# Fitting a minibinder to a GCN5-related N-acetyltransferase

This site on a GCN5-related N-acetyltransferase asks a binder to handle several kinds of chemistry at once. Its loops expose backbone groups that need hydrogen-bond partners once water is displaced, its helices offer aromatic and aliphatic surfaces, and charged side chains lie among both. Here a 65-residue minibinder meets that surface with its second and third helices and a C-terminal loop.

Target sequence: MDFSYKYITGDCLSSAELYTILMLRSEVFVVEQNCVYQDIDGEDLSQLTTHVICYSQDKKVAAYSRILYQHTSETGLAKIGRVIVQKKFRGLRLGSSLLQHSIDQIKQEKSANTITGMKLSAQSHLAKFYGALGFTSVGDVYDEDGIPHIDMISDLS

Starting binder: MEDLAKMTPEEFKEFLEEMKKEMEDGEFQQFLREILFNEELREIFEEPLDEYIEEQFDYFNFYIR

Backbone model:
Amino acid sequence: MDFSYKYITGDCLSSAELYTILMLRSEVFVVEQNCVYQDIDGEDLSQLTTHVICYSQDKKVAAYSRILYQHTSETGLAKIGRVIVQKKFRGLRLGSSLLQHSIDQIKQEKSANTITGMKLSAQSHLAKFYGALGFTSVGDVYDEDGIPHIDMISDLS
Amino acid sequence: MEDLAKMTPEEFKEFLEEMKKEMEDGEFQQFLREILFNEELREIFEEPLDEYIEEQFDYFNFYIR
């Protein structure tokens, strides 16, 4: 099964693309996971936001992540978040593929921005998985929505 | 959880696959998190748990917010 990746900045989203992204995030985070959270947080339409979309061969969204560059001038860190694998496409290792494509996209942006690394907030029981992708835990474990989390950082070198 | 610690690694993997089939994705994720936060089970089954997490990451719907 073939997958393709598209990278769209927030200011270049069509209405249809935005609607599809927000529908997927609502389906997974709210409906499937019952997560009470301000998912639509004002960051999706910025030119400093890149939406990473994995399409199946028949043009269905199979996986998605969001890269935020809004704070790179202050921290040097691009933030990966909103990581989703659509329920119908789970079990194909798309989560790893999605994260690697997100990482590779940040590396391509490095020469045009003040990016020295990337950051994510991991559920702490998954820290070893993200470690295999080059991330290292930083700071203390903290609670978020009743689940222990830890920040993780990877240097771009 | 004490009964789980008496399993062989092979029995433990089979048990996890059975639970995955019987539970909804969110329910299984919560169950697996409870196992991963149990220090005894995590130490006993470190390798099978690491391997299983890599295979099942897609189901952890995450978060990375």

All structures and outcomes here are computed rather than measured, so the predicted effects on binding may be mistaken. Each candidate is made from, and compared with, the best design so far, the incumbent.

## Phe60Gly

Binder Phe60 sits in the loop just past helix 3, against target Leu126. Replacing it with glycine is disfavored by the calculation. No reliable bound arrangement emerges, so the cause is unclear, though in this sequence the lost ring contact may simply go uncompensated.

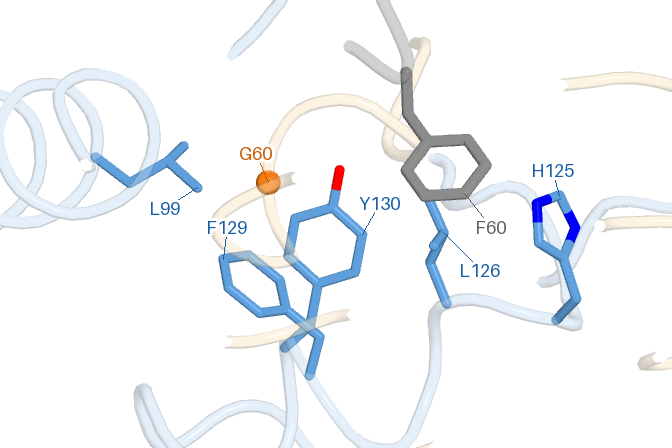
Phe60Gly laid onto the earlier pose, with the old side chain gray, the new residue orange and target residues, including Leu126 and Phe129, blue. In every panel, a dashed line is a polar contact in that particular model; the discussion ignores those that don't recur across predictions.

## Ile53Thr/Asp58Glu

In binder helix 3, Ile53 touches target Leu126, while Asp58 hydrogen-bonds to the target backbone from Gly91 through Gly95. The calculation disfavors the pair, and the candidate cannot be placed with confidence. Threonine offers less nonpolar surface and glutamate may overreach the loop, but either could be responsible.

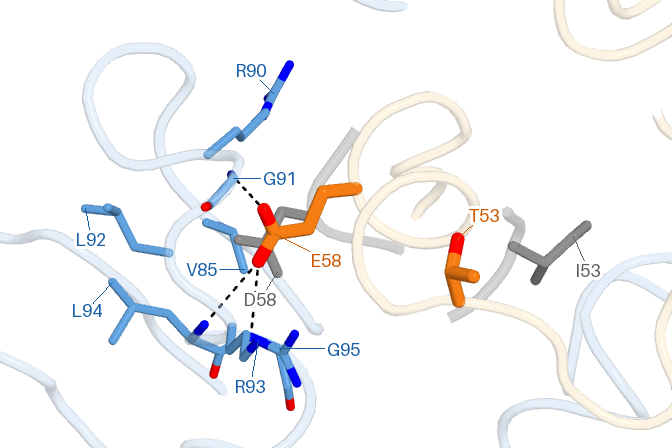
Ile53Thr/Asp58Glu, shown with target Val85 and the stretch from Arg90 to Gly95.

## Tyr59Asp/Phe60Gly

Binder Tyr59 ends helix 3 against target Arg90 and Gly91, and its neighbor Phe60 rests on target Leu126. This double substitution is strongly favored and becomes the incumbent.

The binder shifts, with Asp59 making a backbone-to-backbone hydrogen bond to target Gly91 and the Gly60 backbone bonding to target Arg90. Since Phe60Gly alone is disfavored, Asp59 makes the difference when glycine is present. Both new bonds use the binder's main chain, which suggests that the smaller residues let the helix end settle against the target loop.

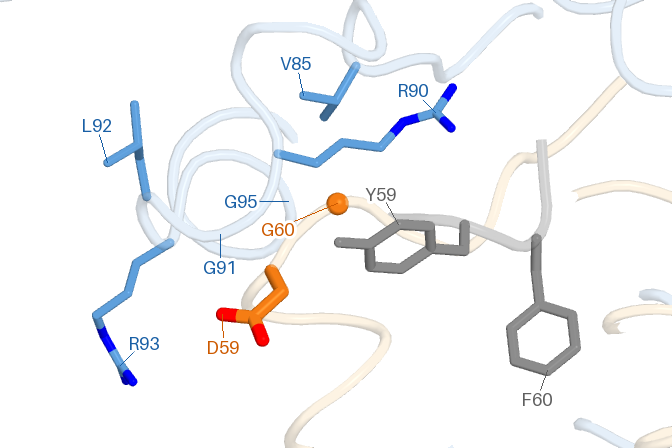
Tyr59Asp/Phe60Gly near target Arg90 and Gly91, with the old binder laid onto the new pose.

## Gly60Glu/Arg65Glu

Binder Gly60 bonds to target Arg90, while the terminal Arg65 lies against target Tyr37 and Glu144 and bonds through its backbone to target Arg82. Glutamate at both positions is heavily disfavored, leaving no trustworthy pose. A side chain at 60 might obstruct the turn, or an acid at 65 might be repelled by target Glu144 and Asp145.

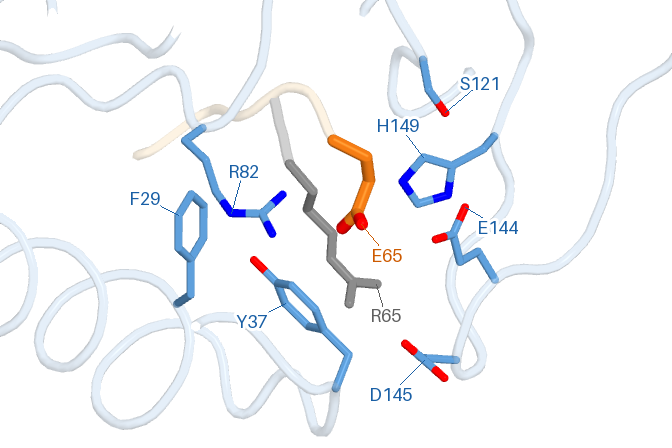
Arg65Glu among target Tyr37, Arg82, Glu144 and Asp145.

## Asp58Gln/Tyr63Asp

Binder Asp58 now forms a salt bridge with target Arg93 and backbone bonds with Arg93 through Gly95. In the binder's loop, Tyr63 contacts target Phe29, Gln33 and Cys35 and hydrogen-bonds to Gln123. The calculation strongly disfavors this candidate and finds no dependable placement. It gives up a charge pair and an aromatic contact together, so their costs cannot be separated.

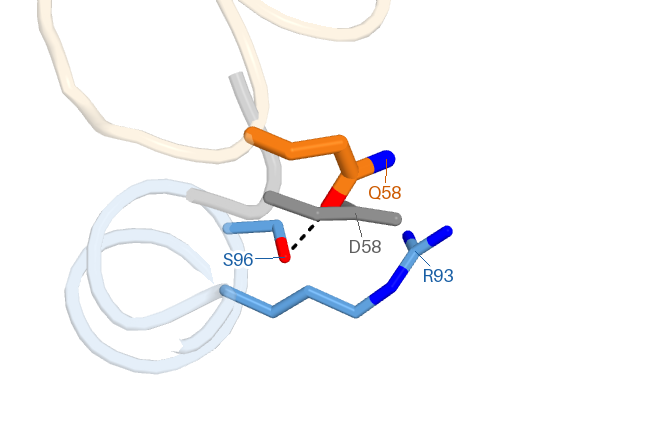
Asp58Gln beside target Arg93 and Ser96.

## Arg65Asn

Here binder Arg65, which touches target Tyr37, Glu144 and Arg82, changes alone. Asparagine is neither favored nor disfavored, and the incumbent stays. The Tyr37 contact and the backbone bonds to Arg82 survive, suggesting that the positive charge contributes little.

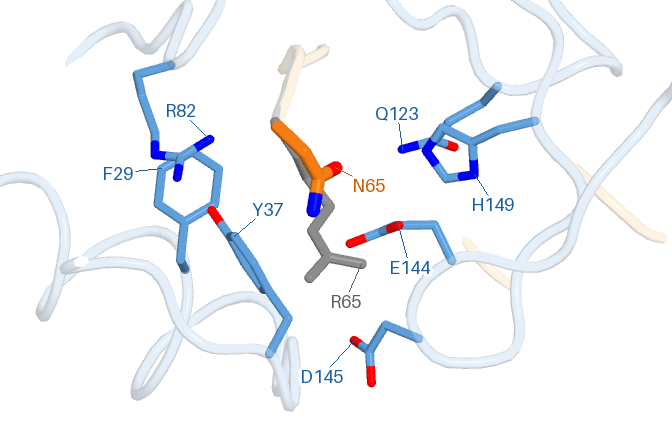
Arg65Asn with target Tyr37, Arg82 and Glu144.

## Asp59Tyr/Ile64Leu

Binder Asp59 bonds to target Gly91, and Ile64 pairs its backbone with target Arg82 and Val83 while nestling against Val83 and Tyr130. The combination is disfavored by a wide margin, with no credible complex. Restoring tyrosine may undo the fit at the helix end, although leucine's different branching could also contribute.

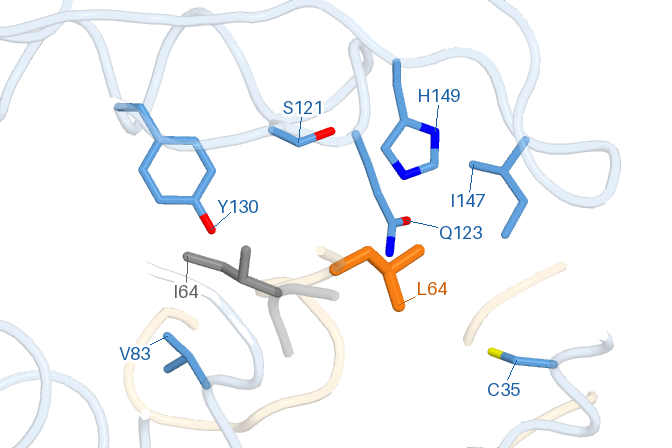
Ile64Leu laid onto the earlier pose, near target Val83, Gln123 and Tyr130.

## Phe37Asn

From binder helix 2, Phe37 leans on target His125 and Pro148. The calculation strongly disfavors asparagine here. The new side chain only grazes His125, binder Arg42 loses its hydrogen bond to that residue's backbone, and binder Tyr63 leaves target Cys35. Histidine and proline rings make good partners for an aromatic face, which a small amide probably cannot replace.

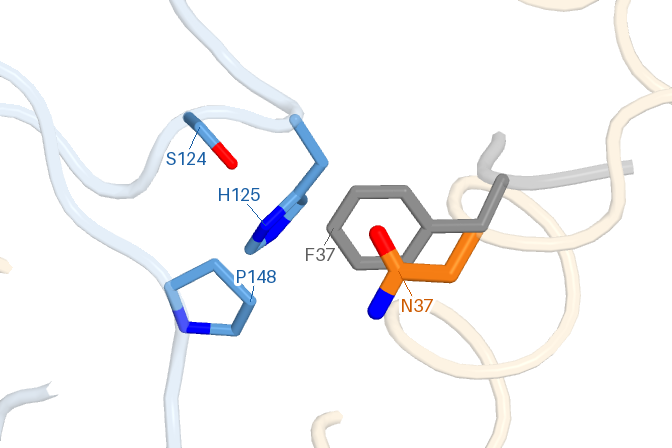
Phe37Asn opposite target Ser124, His125 and Pro148.

## Glu54Lys

Binder Glu54, in helix 3, contacts target Phe129. The charge reversal is favored, and this candidate becomes the incumbent. Lys54 still touches Phe129, but it also brings a positive charge near target Arg93, which would ordinarily be a penalty. The contacts do not explain the gain.

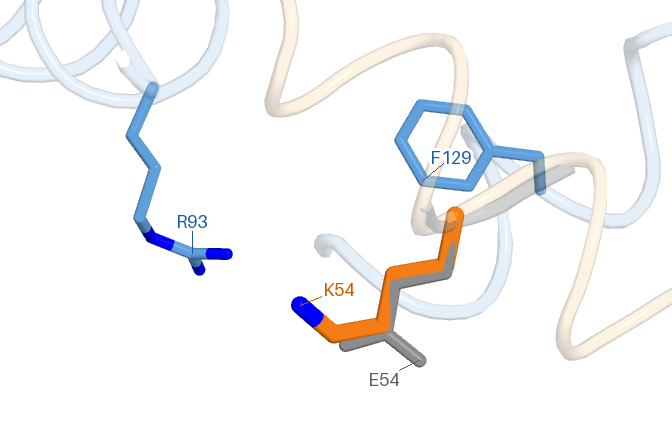
Glu54Lys with target Arg93 and Phe129.

## Phe57Val

Binder Phe57 reaches from helix 3 to target Gly95, Leu99 and Phe129. Valine is sharply disfavored by the calculation. Of those partners it keeps only Phe129, and binder Arg42 loses its bond to target His125. Despite new contacts in the binder's loop, valine seems too short to fill this hydrophobic recess.

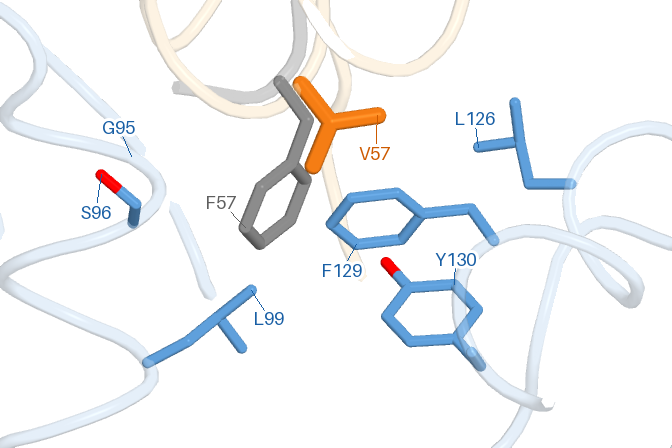
Phe57Val facing target Gly95, Leu99 and Phe129.

## Phe57Ile

The same binder ring, spanning target Gly95, Leu99 and Phe129, now becomes isoleucine. This too is strongly disfavored. Ile57 touches target Leu126 and Phe129 but misses Gly95 and Leu99, and binder Ile53 loses Leu126. Hydrophobicity alone appears insufficient without the reach and flat shape of the ring.

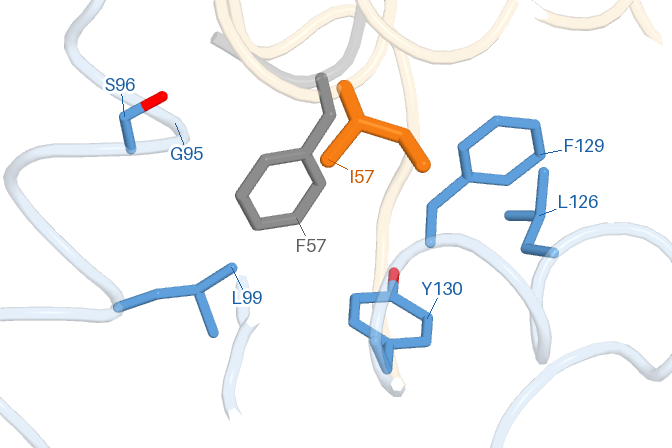
Phe57Ile among target Gly95, Leu99, Leu126 and Phe129.

## Arg65Leu

In the current incumbent, binder Arg65 contacts target Cys35 and Tyr37, bonds to Arg82 and forms a salt bridge with Asp145. The calculation is essentially indifferent to leucine, so arginine is retained. Leu65 loses the salt bridge, adds contacts with target Phe29 and Glu144, and preserves the backbone bonds to Arg82. As with asparagine, those bonds may be what matters most.

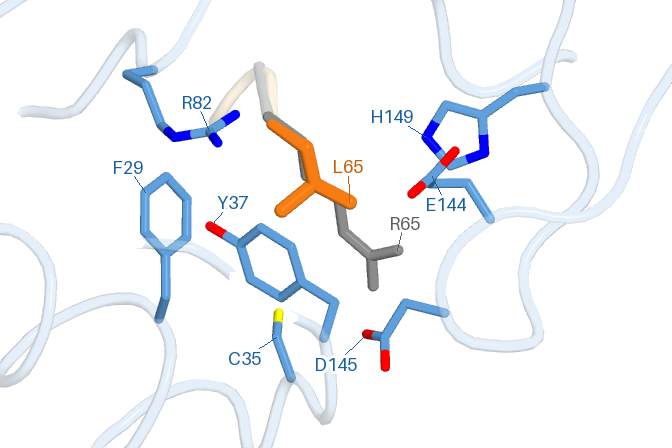
Arg65Leu surrounded by target Phe29, Cys35, Tyr37, Arg82 and Asp145.

## Asn61Glu/Ile64Leu

In the binder's loop, Asn61 just brushes target Arg90, and Ile64 sits against target Val83 and Tyr130. Together these substitutions are disfavored. Glu61 rests on Arg90, while Leu64 keeps the backbone pairing and the Val83 contact but trades Tyr130 for target Ile80 and Leu120. That trade may be costly, as both candidates carrying Leu64 lose ground, but neither isolates it.

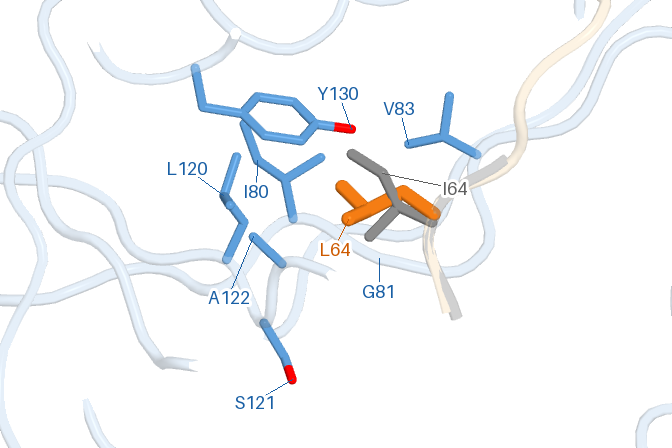
Ile64Leu with target Ile80, Val83, Leu120 and Tyr130.

## Glu46Gln/Phe57Arg

On binder helix 3, Glu46 forms a salt bridge with target Lys128, and Phe57 covers target Gly95, Leu99 and Phe129. The calculation heavily disfavors the pair and yields no convincing pose. A charge in the hydrophobic recess is a plausible cause, given the other substitutions at 57, but the missing salt bridge may add to it.

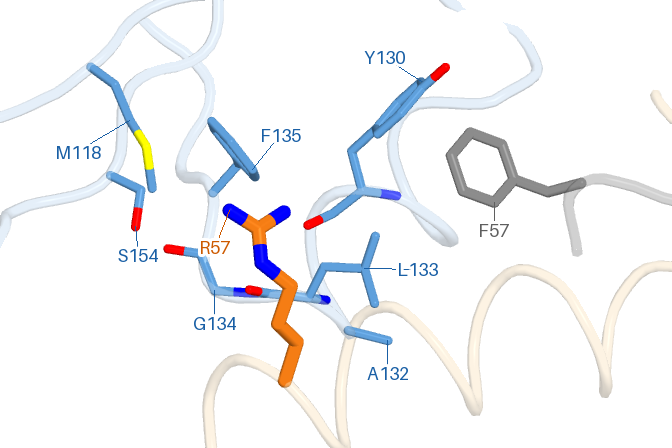
Phe57Arg laid onto the earlier pose, with target Tyr130, Leu133 and Phe135.

## Gln29Met

Binder Gln29, in helix 2, makes only glancing contact with target Gln33. Methionine comes out about level and is not carried forward. It touches Gln33 just as lightly, so this position probably lies too far toward the rim to matter much.

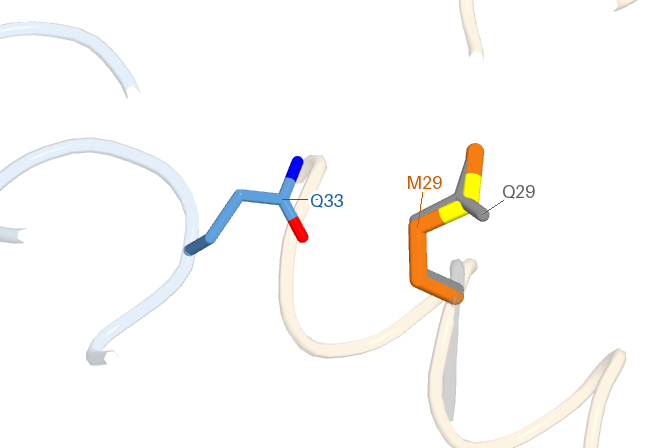
Gln29Met next to target Gln33.

## Gly60Phe

Binder Gly60, whose backbone bonds to target Arg90, reverts to its original phenylalanine. The reversion is strongly disfavored, and the binder's placement becomes uncertain. Glycine is thus preferred in this Asp59 design although it is disfavored beside Tyr59 in the starting one. The two positions appear coupled, perhaps because the shifted pose needs a turn that glycine makes most easily.

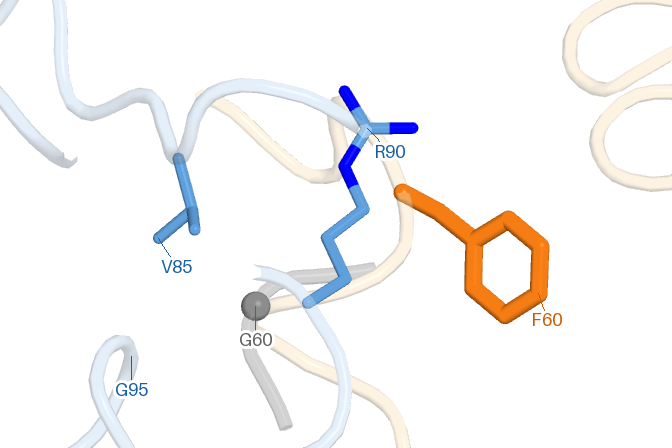
Gly60Phe laid onto the earlier pose, near target Val85, Arg90 and Gly95.

## Glu54Lys/Tyr59Asp/Phe60Gly and what the target asks for

The best design overall carries Glu54Lys/Tyr59Asp/Phe60Gly. The calculation strongly favors it over the start and models its interface with confidence.

Final binder: MEDLAKMTPEEFKEFLEEMKKEMEDGEFQQFLREILFNEELREIFEEPLDEYIKEQFDDGNFYIR

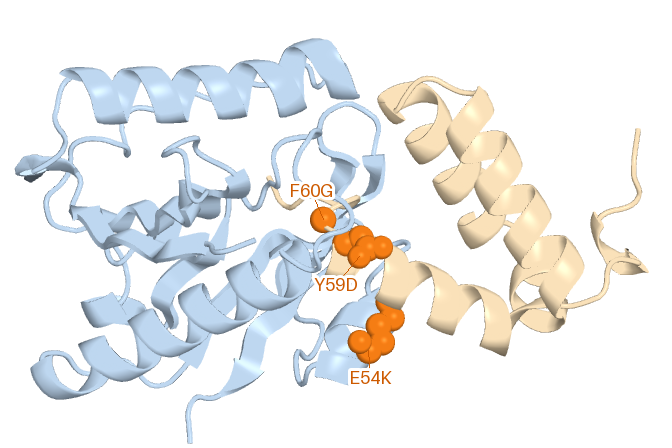
The final complex, with the target pale blue, the binder pale orange and the side chains changed by Glu54Lys/Tyr59Asp/Phe60Gly as orange spheres.

The predictions favor aromatic anchors on both contacting helices: binder Phe37 against target His125 and Pro148, and binder Phe57 across target Gly95, Leu99 and Phe129. They also favor Asp59 and Gly60 together, presenting the binder's backbone to target Gly91 and Arg90. Lysine is preferred to glutamate at binder position 54, for reasons that remain unclear.

Binder Asp58 beside target Arg93, Tyr63 on target Phe29, and Ile64 along target Arg82 and Val83 look worth keeping, though the evidence comes only from paired substitutions. There is more freedom at binder position 29, which accepts methionine, and at 65, where asparagine and leucine both preserve the backbone bonds.

For predicted binding, the changes to avoid are trading either aromatic anchor for a smaller side chain and putting bulk back at position 60 once Asp59 is in place. More tentatively, the predictions also argue against a charge at binder position 57 or an acidic side chain at 65.